# Editing a nanobody against a DUF3224 domain-containing protein

Target, a DUF3224 domain-containing protein from Actinomycetes: MNETHRATGSIESKSWEQSDFAGGDGPALAVAKGSDLYRGGIEGEAEWQGLTCTAADGSGSFDSLQRTRCTLGGRTGSFVLRMTGTFEATGDSRADWSVVPGSGTGELAGLAGSGGYESTAGTHTYTLTYHFE

Starting binder, a 122-residue nanobody: QVQLVESGGGLVQAGGSLRLSCAASGRTVYDLTMGWFRQAPGKERDIVAAIRARSDATYYADSVKGRFTISRDNAKNTVYLQMNSLKPEDTAVYYCNAYPGLFVTTSASASWGQGTQVTVSS

Backbone model:
């Protein structure tokens, strides 16, 4: 059994774009993309793209992929997260994520793990529990 | 409920600058996705820029990237649109918009200001 590690820290959102599609009655659909900065156990930059489904009250859900280019636990490389999450009309959000198998590069080759984030007023924090195969 | 009042529009020559303000009351602008839309005569209302609730993440339409900057001043409960290098095609009524979700919308649940005219002469 490989040793399990835990990374925690914060996320700073930098930018986003969206393009609505399939208009009509019901919740709004969009393709969204953006960039974030990671601090703490993950130190680096991330680019993400996903699909959002937003209700009239501003609450909704999303599914996305993210490439993170970083140092993780002293190892430098990149990896891909698959995420699914929700957001509330207040602006609070949360996501669960997992490392896409085989996506680790450089010193992150063999990376596997899962975790997520929570975002509330003034905080945007994450956890990744991970190991190397 | 949130009320929005735009100001700062006017007539300016091409290449000039204007700063639009959107003063909000009733709600804190940090908790809202705040945006600027514009509508030229005979056209639909188009998004220009937005700043996302609970973050500093911003969005810009391609036609204004590098020329316009949206910002938020939480202490004054106000959102700004700094418009530089203005072109005649920027002529429109500019509307401030507020939405409680994380993304911009033109839905009936959004709050709108009354608009401020921007006219860019060649």
């Amino acid at each position: 059994m490989n040793e399990t590690h835990r990374a925690t820290g914060s996320i700073e959102s930098k930018s986003w774009e969206q393009s609505d599609f399939a208009g009509g009655d019901g919740p709004a659909l969009a393709v969204a993309k953006g960039s974030d900065l990671y601090r703490g156990g993950i130190e680096g930059e991330a680019e993400w793209q996903g699909l959002t489904c937003t209700a009239a009250d501003g609450s909704g859900s999303f599914d996305s992929l993210q490439r993170t280019r970083c140092t993780l636990g002293g190892r430098t490389g990149s990896f891909v997260l698959r995420m699914t999450g929700t957001f509330e009309a207040t602006g609070d959000s949360r996501a669960d994520w997992s490392v896409v198998p085989g996506s680790g590069t450089g010193e992150l080759a063999g990376l596997a793990g899962s975790g997520g984030y929570e975002s509330t007023a003034g905080t945007h924090t994450y956890t990744l529990t991970y190991h190397f195969e | 409920q949130v009320q929005l009042v735009e100001s700062g529009g006017g007539l300016v020559q091409a290449g000039g600058s204007l700063r639009l303000s959107c003063a909000a009351s009733g709600r804190t602008v940090y908790d809202l996705t705040m945006g600027w839309f514009r509508q030229a005569p005979g056209k639909e209302r188009d998004i220009v820029a937005a700043i996302r609730a609970r973050s500093d993440a911003t969005y810009y339409a391609d036609s204004v990237k590098g020329r316009f900057t949206i910002s938020r001043d939480n202490a004054k409960n106000t959102v700004y649109l700094q418009m530089n290098s203005l072109k005649p095609e920027d002529t429109a009524v500019y509307y401030c918009n507020a939405y409680p979700g994380l993304f911009v919308t033109t839905s009936a649940s959004a709050s709108w200001g009354q608009g401020t005219q921007v006219t860019v002469s060649s």

The site on the target takes in strand residues Ser13 to Gln18, Asp20, Thr52, Thr54, Ala55, Gly58, Phe87, Glu88 and Gly91 to Ser93, with loop residues Ala56, Asp57, Ala89 and Thr90. Numbering runs sequentially along each chain and follows no antibody scheme.

All structures here are modelled, and binding effects are predicted from them rather than measured. Each step edits the reference, meaning the best binder so far. The first reference is the starting nanobody, which has no reliable placement on the target.

## Step 1. Tyr59Phe and Phe103Ser

Tyr59Phe removes a hydroxyl in CDR2, and Phe103Ser removes a ring in CDR3. Neither old residue has assignable contacts. Bearing these substitutions, the binder is predicted to bind the target with about unchanged strength.

Its placement stays uncertain, so there are no contacts to interpret. The starting design remains the reference.

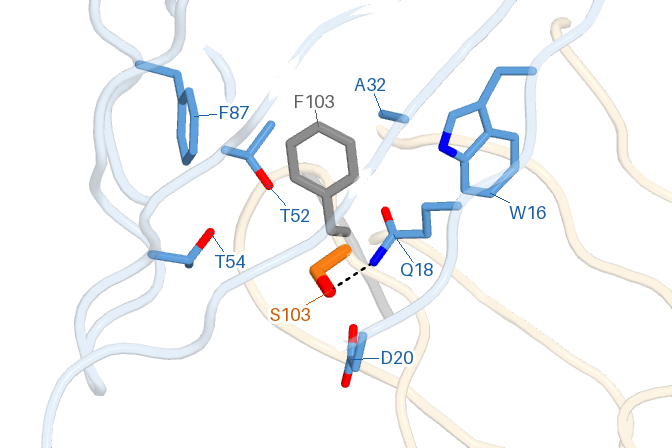
Binder edit Phe103Ser, old side chain gray and new one orange, with target residues including Trp16, Gln18, Thr52 and Phe87 in blue. In every panel, a dashed line is a polar contact in that particular model; the text follows the consensus of the predictions, so the two can differ.

## Step 2. Val104Phe

This edit puts an aromatic ring in place of a CDR3 valine whose contacts are undefined. Val104Phe in the binder is expected to raise affinity for the target.

A defined pose emerges, with binder Phe104 lying against target Trp16 and Gln18 and hydrogen bonding through its backbone to Gln18. The broad ring plausibly helps seat the loop on this strand. The edit is carried forward.

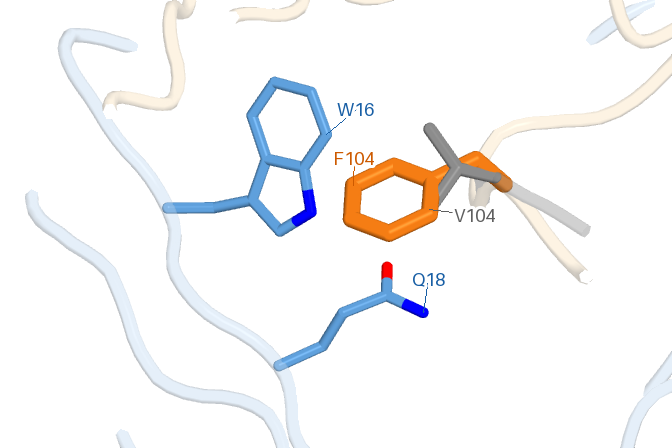
Binder edit Val104Phe beside target Trp16 and Gln18.

## Step 3. Arg52Tyr and Tyr59Arg

The binder is altered by Arg52Tyr and Tyr59Arg in CDR2. Both old residues rest on target Trp16, and the tyrosine also meets target Glu17. The binder's predicted grip is thereby greatly loosened.

No dependable pose remains. Arginine and tyrosine can each lie against a tryptophan ring, but their shapes are apparently not interchangeable here. Either edit could be responsible, and neither is kept.

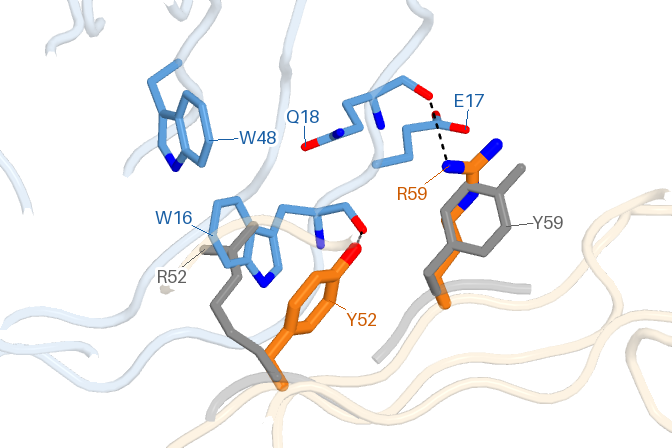
Binder edits Tyr59Arg and Arg52Tyr with target Trp16, Glu17, Gln18 and Trp48.

## Step 4. Tyr99Phe and Thr105Ser

In CDR3, binder Tyr99 has no persistent target contact, while Thr105 sits against target Ala28. Probably, Tyr99Phe with Thr105Ser leaves the modelled binder holding the target more tightly.

Binder Phe99 still lacks a steady partner, and Ser105 only grazes target Ala28 and Thr54. Elsewhere, binder Ser109 gains a backbone-to-backbone hydrogen bond with target Ala56, so the benefit may come from the loop settling differently. Both edits enter the reference.

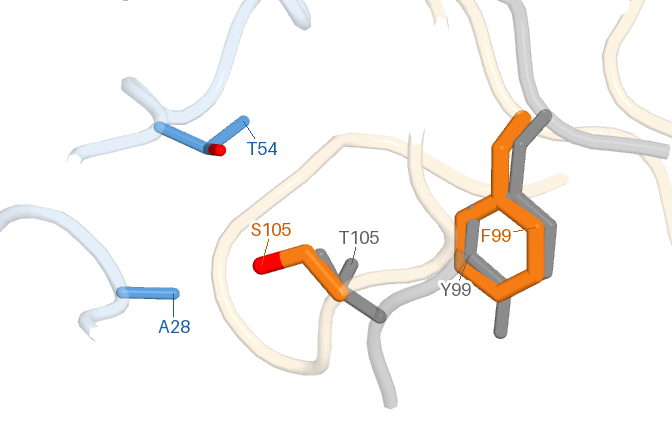
Binder edits Thr105Ser and Tyr99Phe with target Ala28 and Thr54.

## Step 5. Ile51Val and Arg54Asn

Binder Ile51 brushes target Trp16. Binder Arg54, also in CDR2, forms a salt bridge with target Asp92, touches Ala121 and hydrogen bonds to the Thr90 backbone. Bearing Ile51Val and Arg54Asn, the binder is computed to bind about as strongly as before.

The valine keeps the light contact, and the asparagine keeps only the hydrogen bond. Binder Tyr30 now meets target Gly122, and binder Arg52 hydrogen bonds to target Ser13. Perhaps these gains compensate, or the salt bridge is worth little. The reference stands.

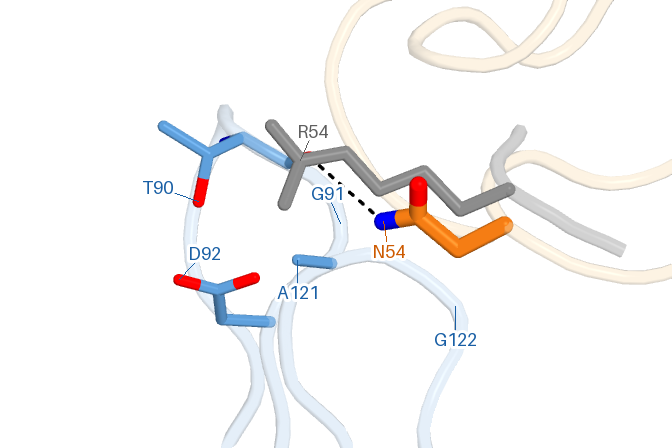
Binder edit Arg54Asn near target Thr90, Asp92 and Ala121.

## Step 6. Arg54His, Phe104His and Ser109Gly

Binder Arg54 engages target Thr90, Asp92 and Ala121, binder Phe104 covers target Trp16 and Gln18, and binder Ser109 bonds to target Ala56. Arg54His, Phe104His and Ser109Gly together are expected to lower affinity sharply.

The variant cannot be placed reliably. A smaller, more polar ring may undo the gain of step 2, and glycine may slacken CDR3, but the effects cannot be separated. The edits are dropped.

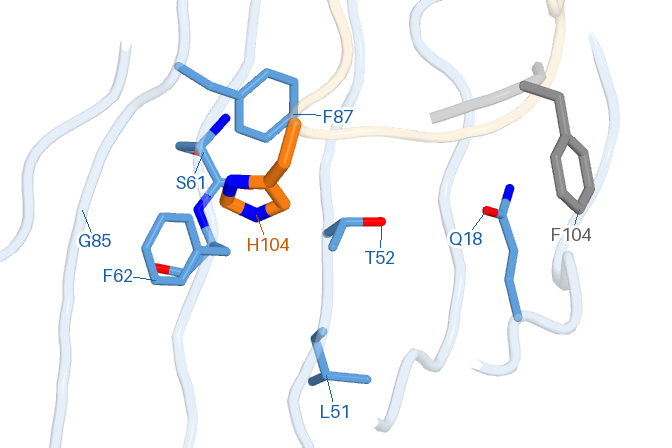
Binder edit Phe104His, overlaid on the reference pose, with target Gln18, Thr52 and Phe87.

## Step 7. Phe103Ser and Ser107Leu

The binder is altered by Phe103Ser and Ser107Leu. The old phenylalanine nestles among target Trp16, Gln18, Thr52 and Phe87. The old serine touches target Pro27 and Ala28 and hydrogen bonds to the backbone of target Gly26 and Ala28. The computed grip is much loosened.

The pose becomes uncertain. Lost nonpolar bulk at binder position 103 and a lost hydroxyl at 107 are both plausible causes. Neither edit is retained.

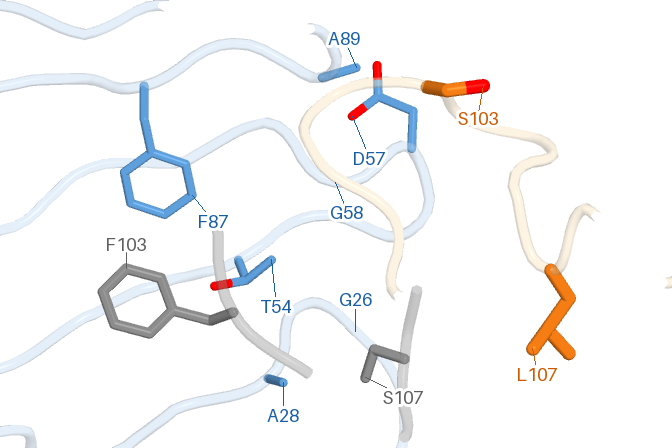
Binder edits Phe103Ser and Ser107Leu, overlaid on the reference pose, with target Gly26, Ala28, Thr54 and Phe87.

## Step 8. Tyr30Phe, Asp31His and Ser109Tyr

In CDR1, binder Tyr30 and Asp31 skim target Gly122 and Thr90, respectively. Binder Ser109 pairs its backbone with that of target Ala56. Probably, Tyr30Phe, Asp31His and Ser109Tyr leave the modelled binder attached less tightly.

The pose changes. Binder Tyr109 now lies on target Glu12, Lys14 and Leu37, and neither edited CDR1 residue holds a contact. Tyrosine may be too bulky to sit beside target Ala56. The reference is unchanged.

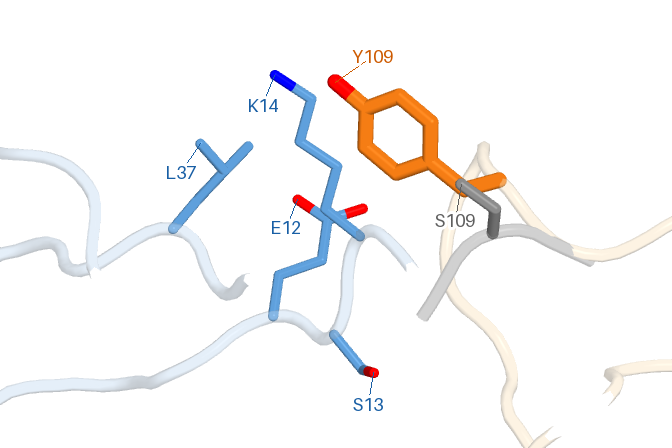
Binder edit Ser109Tyr, with the reference overlaid on the variant's pose, near target Glu12, Lys14 and Leu37.

## Step 9. Arg52Phe and Ala57Gly

Binder Arg52 and Ala57 both contact target Trp16, and the alanine also meets target Ser13. Bearing Arg52Phe and Ala57Gly, the binder is predicted to bind far less strongly.

No clear docking arrangement survives. As in step 3, a rigid ring may be a poor substitute for flexible arginine, though glycine also removes a contacting methyl group. Both edits are discarded.

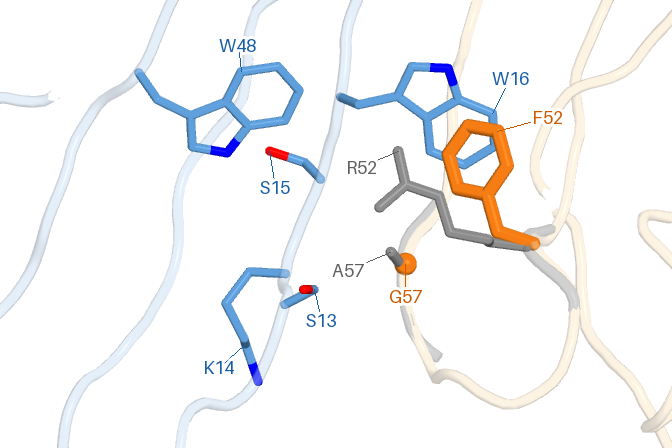
Binder edits Ala57Gly and Arg52Phe, overlaid on the reference pose, with target Ser13 to Trp16.

## Step 10. Ala57Leu and Thr106Asp

Binder Ala57 touches target Ser13 and Trp16, while binder Thr106 just reaches target Asp20. Ala57Leu and Thr106Asp in the binder are expected to raise affinity greatly.

Binder Leu57 stretches along target Ser13, Lys14, Ser15 and Trp16, and binder Phe99 now settles on target Thr54, Ala56 and Gly58. Binder Arg54 loses its salt bridge and its contact with target Ala121, and binder Thr58 loses a backbone hydrogen bond to target Lys14.

Wider packing seems to outweigh these losses. Binder Asp106 sits near the like charge of target Asp20, which makes leucine the likelier contributor, although neither edit is tested alone. Both are carried forward.

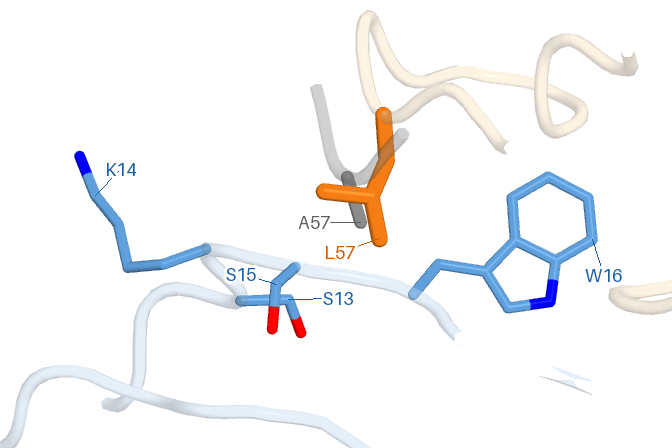
Binder edit Ala57Leu with target Ser13, Lys14, Ser15 and Trp16.

## Step 11. Gly101Val

The binder is altered by Gly101Val, at a CDR3 glycine that shares a backbone-to-backbone hydrogen bond with target Ala89. Its predicted grip is thereby severely loosened.

The binder no longer has a definite placement. Branched valine probably crowds this close approach or disfavors a backbone shape that glycine allows. The reference keeps glycine.

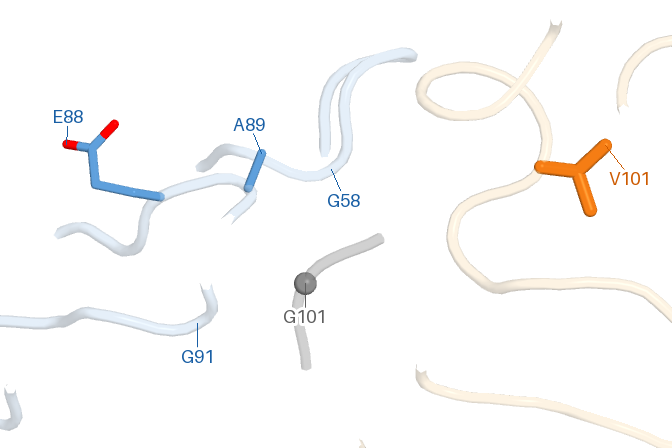
Binder edit Gly101Val, overlaid on the reference pose, with target Gly58, Glu88, Ala89 and Gly91.

## Step 12. Tyr30Ser, Leu32Tyr and Phe103Leu

Binder Tyr30 and Leu32 make no lasting contact, while binder Phe103 lies against target Gln18, Thr52 and Phe87. Probably, Tyr30Ser, Leu32Tyr and Phe103Leu leave the modelled binder bound more tightly.

Binder Leu103 keeps target Gln18 and Thr52 but gives up Phe87, and the edited CDR1 positions remain unengaged. The contacts do not explain the gain. All three edits join the reference.

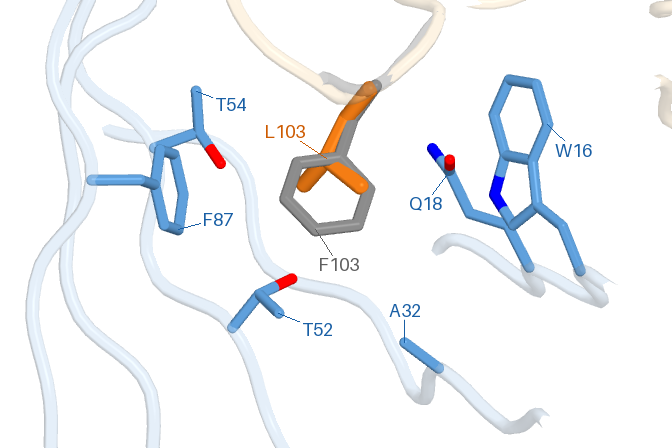
Binder edit Phe103Leu among target Trp16, Gln18, Thr52 and Phe87.

## Step 13. Arg54Asn, Pro100Tyr and Phe104Tyr

Binder Arg54 grazes target Thr90 and Asp92, binder Pro100 rests on target Ala89, and binder Phe104 covers target Trp16 and Gln18. Bearing Arg54Asn, Pro100Tyr and Phe104Tyr, the binder is predicted to bind much less strongly.

The asparagine skims target Thr90, both tyrosines keep the old contacts, and binder Tyr104 adds a hydrogen bond to the target Gln18 backbone. However, binder Thr33 leaves target Trp16, and binder Phe99 leaves target Ala56. Losing proline's rigidity or accommodating a new hydroxyl may shift CDR3. No edit is kept.

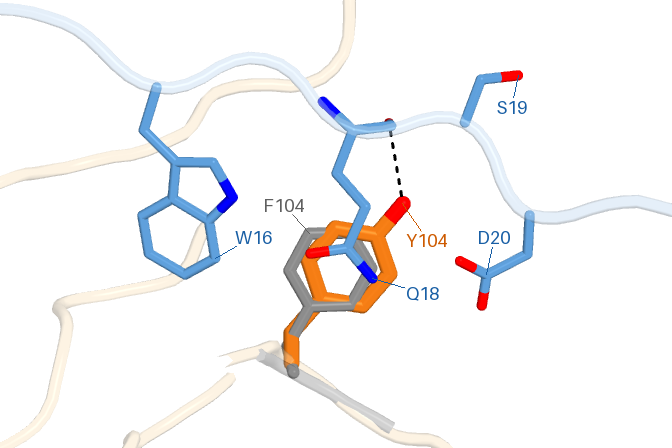
Binder edit Phe104Tyr with target Trp16, Gln18, Ser19 and Asp20.

## Step 14. Leu102Phe and Phe104Gly

Binder Leu102 sits on target Phe87 and Gly91, and binder Phe104 on target Trp16 and Gln18. Leu102Phe and Phe104Gly are expected to lower affinity steeply.

The pose is unresolved. Glycine removes the ring introduced in step 2, a likely cost, and the larger residue at binder position 102 may add crowding. The reference stands.

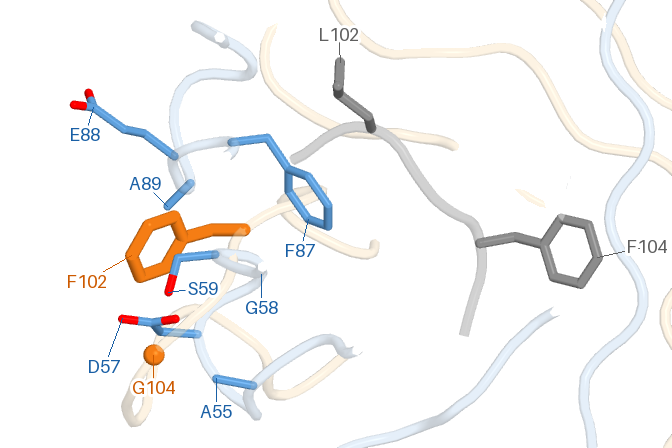
Binder edits Leu102Phe and Phe104Gly, overlaid on the reference pose, with target Gly58, Phe87 and Ala89.

## Step 15. Arg54Asn and Leu103Trp

The binder is altered by Arg54Asn and Leu103Trp. The old arginine lightly touches target Thr90 and Asp92, and the leucine meets target Gln18 and Thr52. The predicted grip is kept about as it was.

Binder Asn54 brushes target Thr90, while binder Trp103 spreads over target Trp16, Gln18, Ala32, Thr52 and Phe87. This patch appears to accept a large ring without clearly rewarding it. Neither edit is adopted.

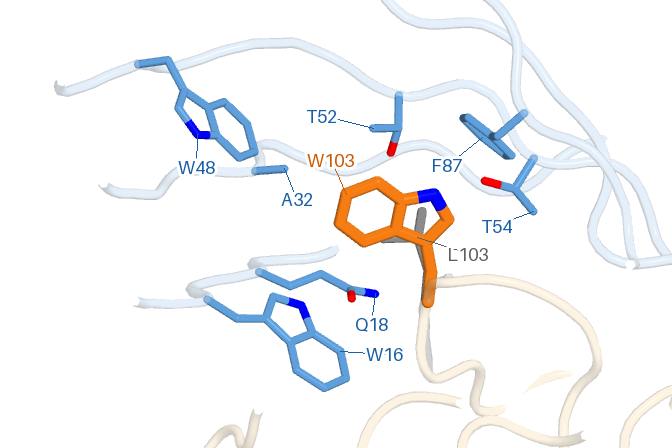
Binder edit Leu103Trp among target Trp16, Gln18, Ala32, Thr52 and Phe87.

## Step 16. Leu57Ala, Leu103Phe and Phe104Val

These edits restore starting residues. Binder Leu57 spans target Ser13 to Trp16, binder Leu103 meets target Gln18 and Thr52, and binder Phe104 meets target Trp16 and Gln18. Probably, Leu57Ala, Leu103Phe and Phe104Val leave the modelled binder holding on less tightly.

The alanine reaches only target Ser13 and Trp16, the phenylalanine adds target Trp16 and Phe87, and the valine keeps its predecessor's partners. Binder Thr58 and Tyr59 gain hydrogen bonds to the target backbone, but binder Phe99 loses target Thr54. The new bonds apparently fail to repay the smaller side chains at binder positions 57 and 104. The reversions are dropped.

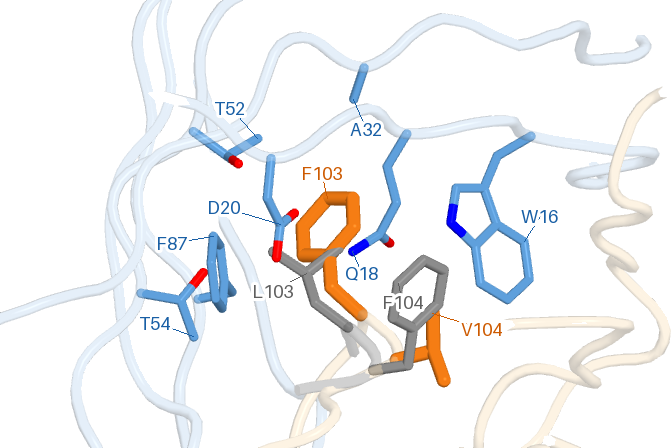
Binder edits Leu103Phe and Phe104Val with target Trp16, Gln18, Thr52 and Phe87.

## Step 17. Thr58Lys and Ser109Ile

Binder Thr58 skims target Trp16, and binder Ser109 hydrogen bonds to the target Ala56 backbone. Bearing Thr58Lys and Ser109Ile, the binder is computed to bind far less strongly.

The lysine stays marginal, and the isoleucine lies against target Ala56 and Asp57 without the hydrogen bond. Binder Pro100 and Gly101 both lose target Ala89, and binder Thr33 loses target Trp16. Bulk at binder position 109 may displace CDR3, though lysine could share the cost. Neither edit is retained.

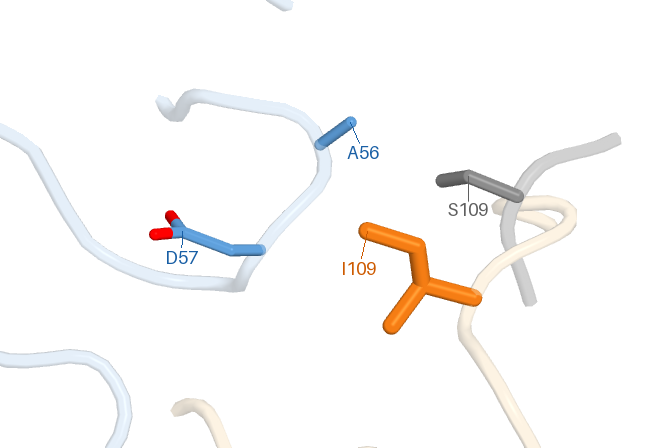
Binder edit Ser109Ile beside target Ala56 and Asp57.

## Step 18. Arg52Ser and Phe104Leu

Binder Arg52 and Phe104 both lean on target Trp16, and the phenylalanine also engages target Gln18. Arg52Ser and Phe104Leu are expected to lower affinity greatly.

No trustworthy pose results. Both edits shrink side chains around target Trp16, plausibly leaving it poorly covered. The reference is unchanged.

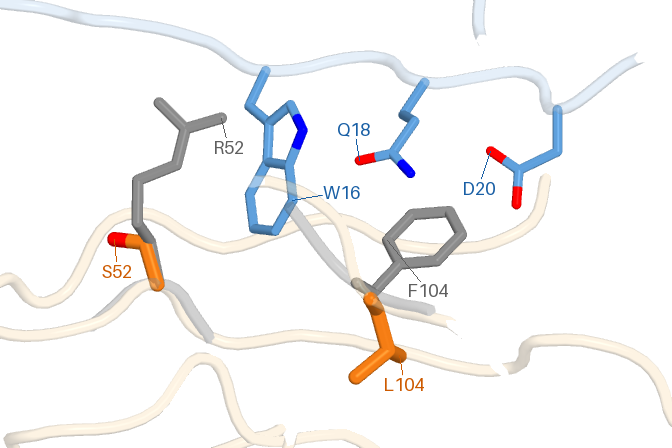
Binder edits Phe104Leu and Arg52Ser, overlaid on the reference pose, with target Trp16, Gln18 and Asp20.

## The resulting design

The best design overall is the one from step 12: QVQLVESGGGLVQAGGSLRLSCAASGRTVSDYTMGWFRQAPGKERDIVAAIRARSDLTYYADSVKGRFTISRDNAKNTVYLQMNSLKPEDTAVYYCNAFPGLLFSDSASASWGQGTQVTVSS

It carries Tyr30Ser, Leu32Tyr, Ala57Leu, Tyr99Phe, Phe103Leu, Val104Phe, Thr105Ser and Thr106Asp. Its interface is confidently modelled, and it is predicted to bind far better than the starting nanobody.

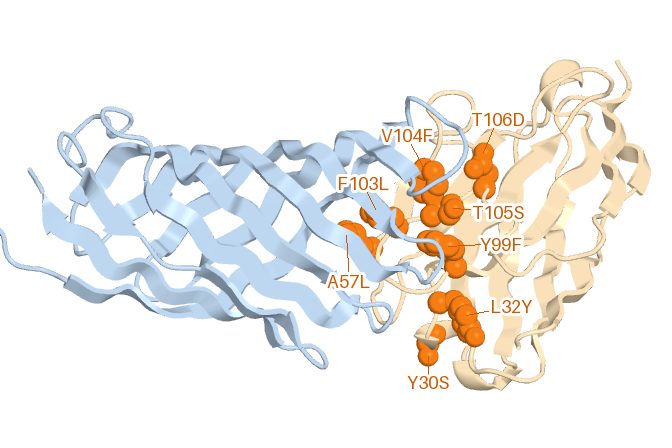
The whole final complex, target pale blue and binder pale orange, with side chains that differ from the start as orange spheres.

## What this target wants

The predictions favor a binder that surrounds target Trp16, here with binder Thr33, Ala50, Arg52, Leu57, Tyr59 and Phe104. Phenylalanine at 104 is the only gain isolated by a single edit. The better designs also have leucine at 57, long enough to follow the target strand. Nearby, binder framework Lys65 forms a salt bridge with target Glu17.

In the binder's CDR3, they favor the largely nonpolar run from Phe99 to Phe104, with glycine at 101 for the backbone bond to target Ala89. Binder position 103 accepts leucine, phenylalanine or tryptophan, while 109 appears to need a small residue such as serine beside target Ala56. The salt bridge from binder Arg54 seems dispensable.

The predictions disfavor valine at binder position 101. On the less direct evidence of combined edits, they also disfavor replacing binder Arg52 or Phe104, shrinking position 57, or adding bulk at 109. Extra hydrogen bonds do not appear to make up for lost packing around target Trp16 or under CDR3.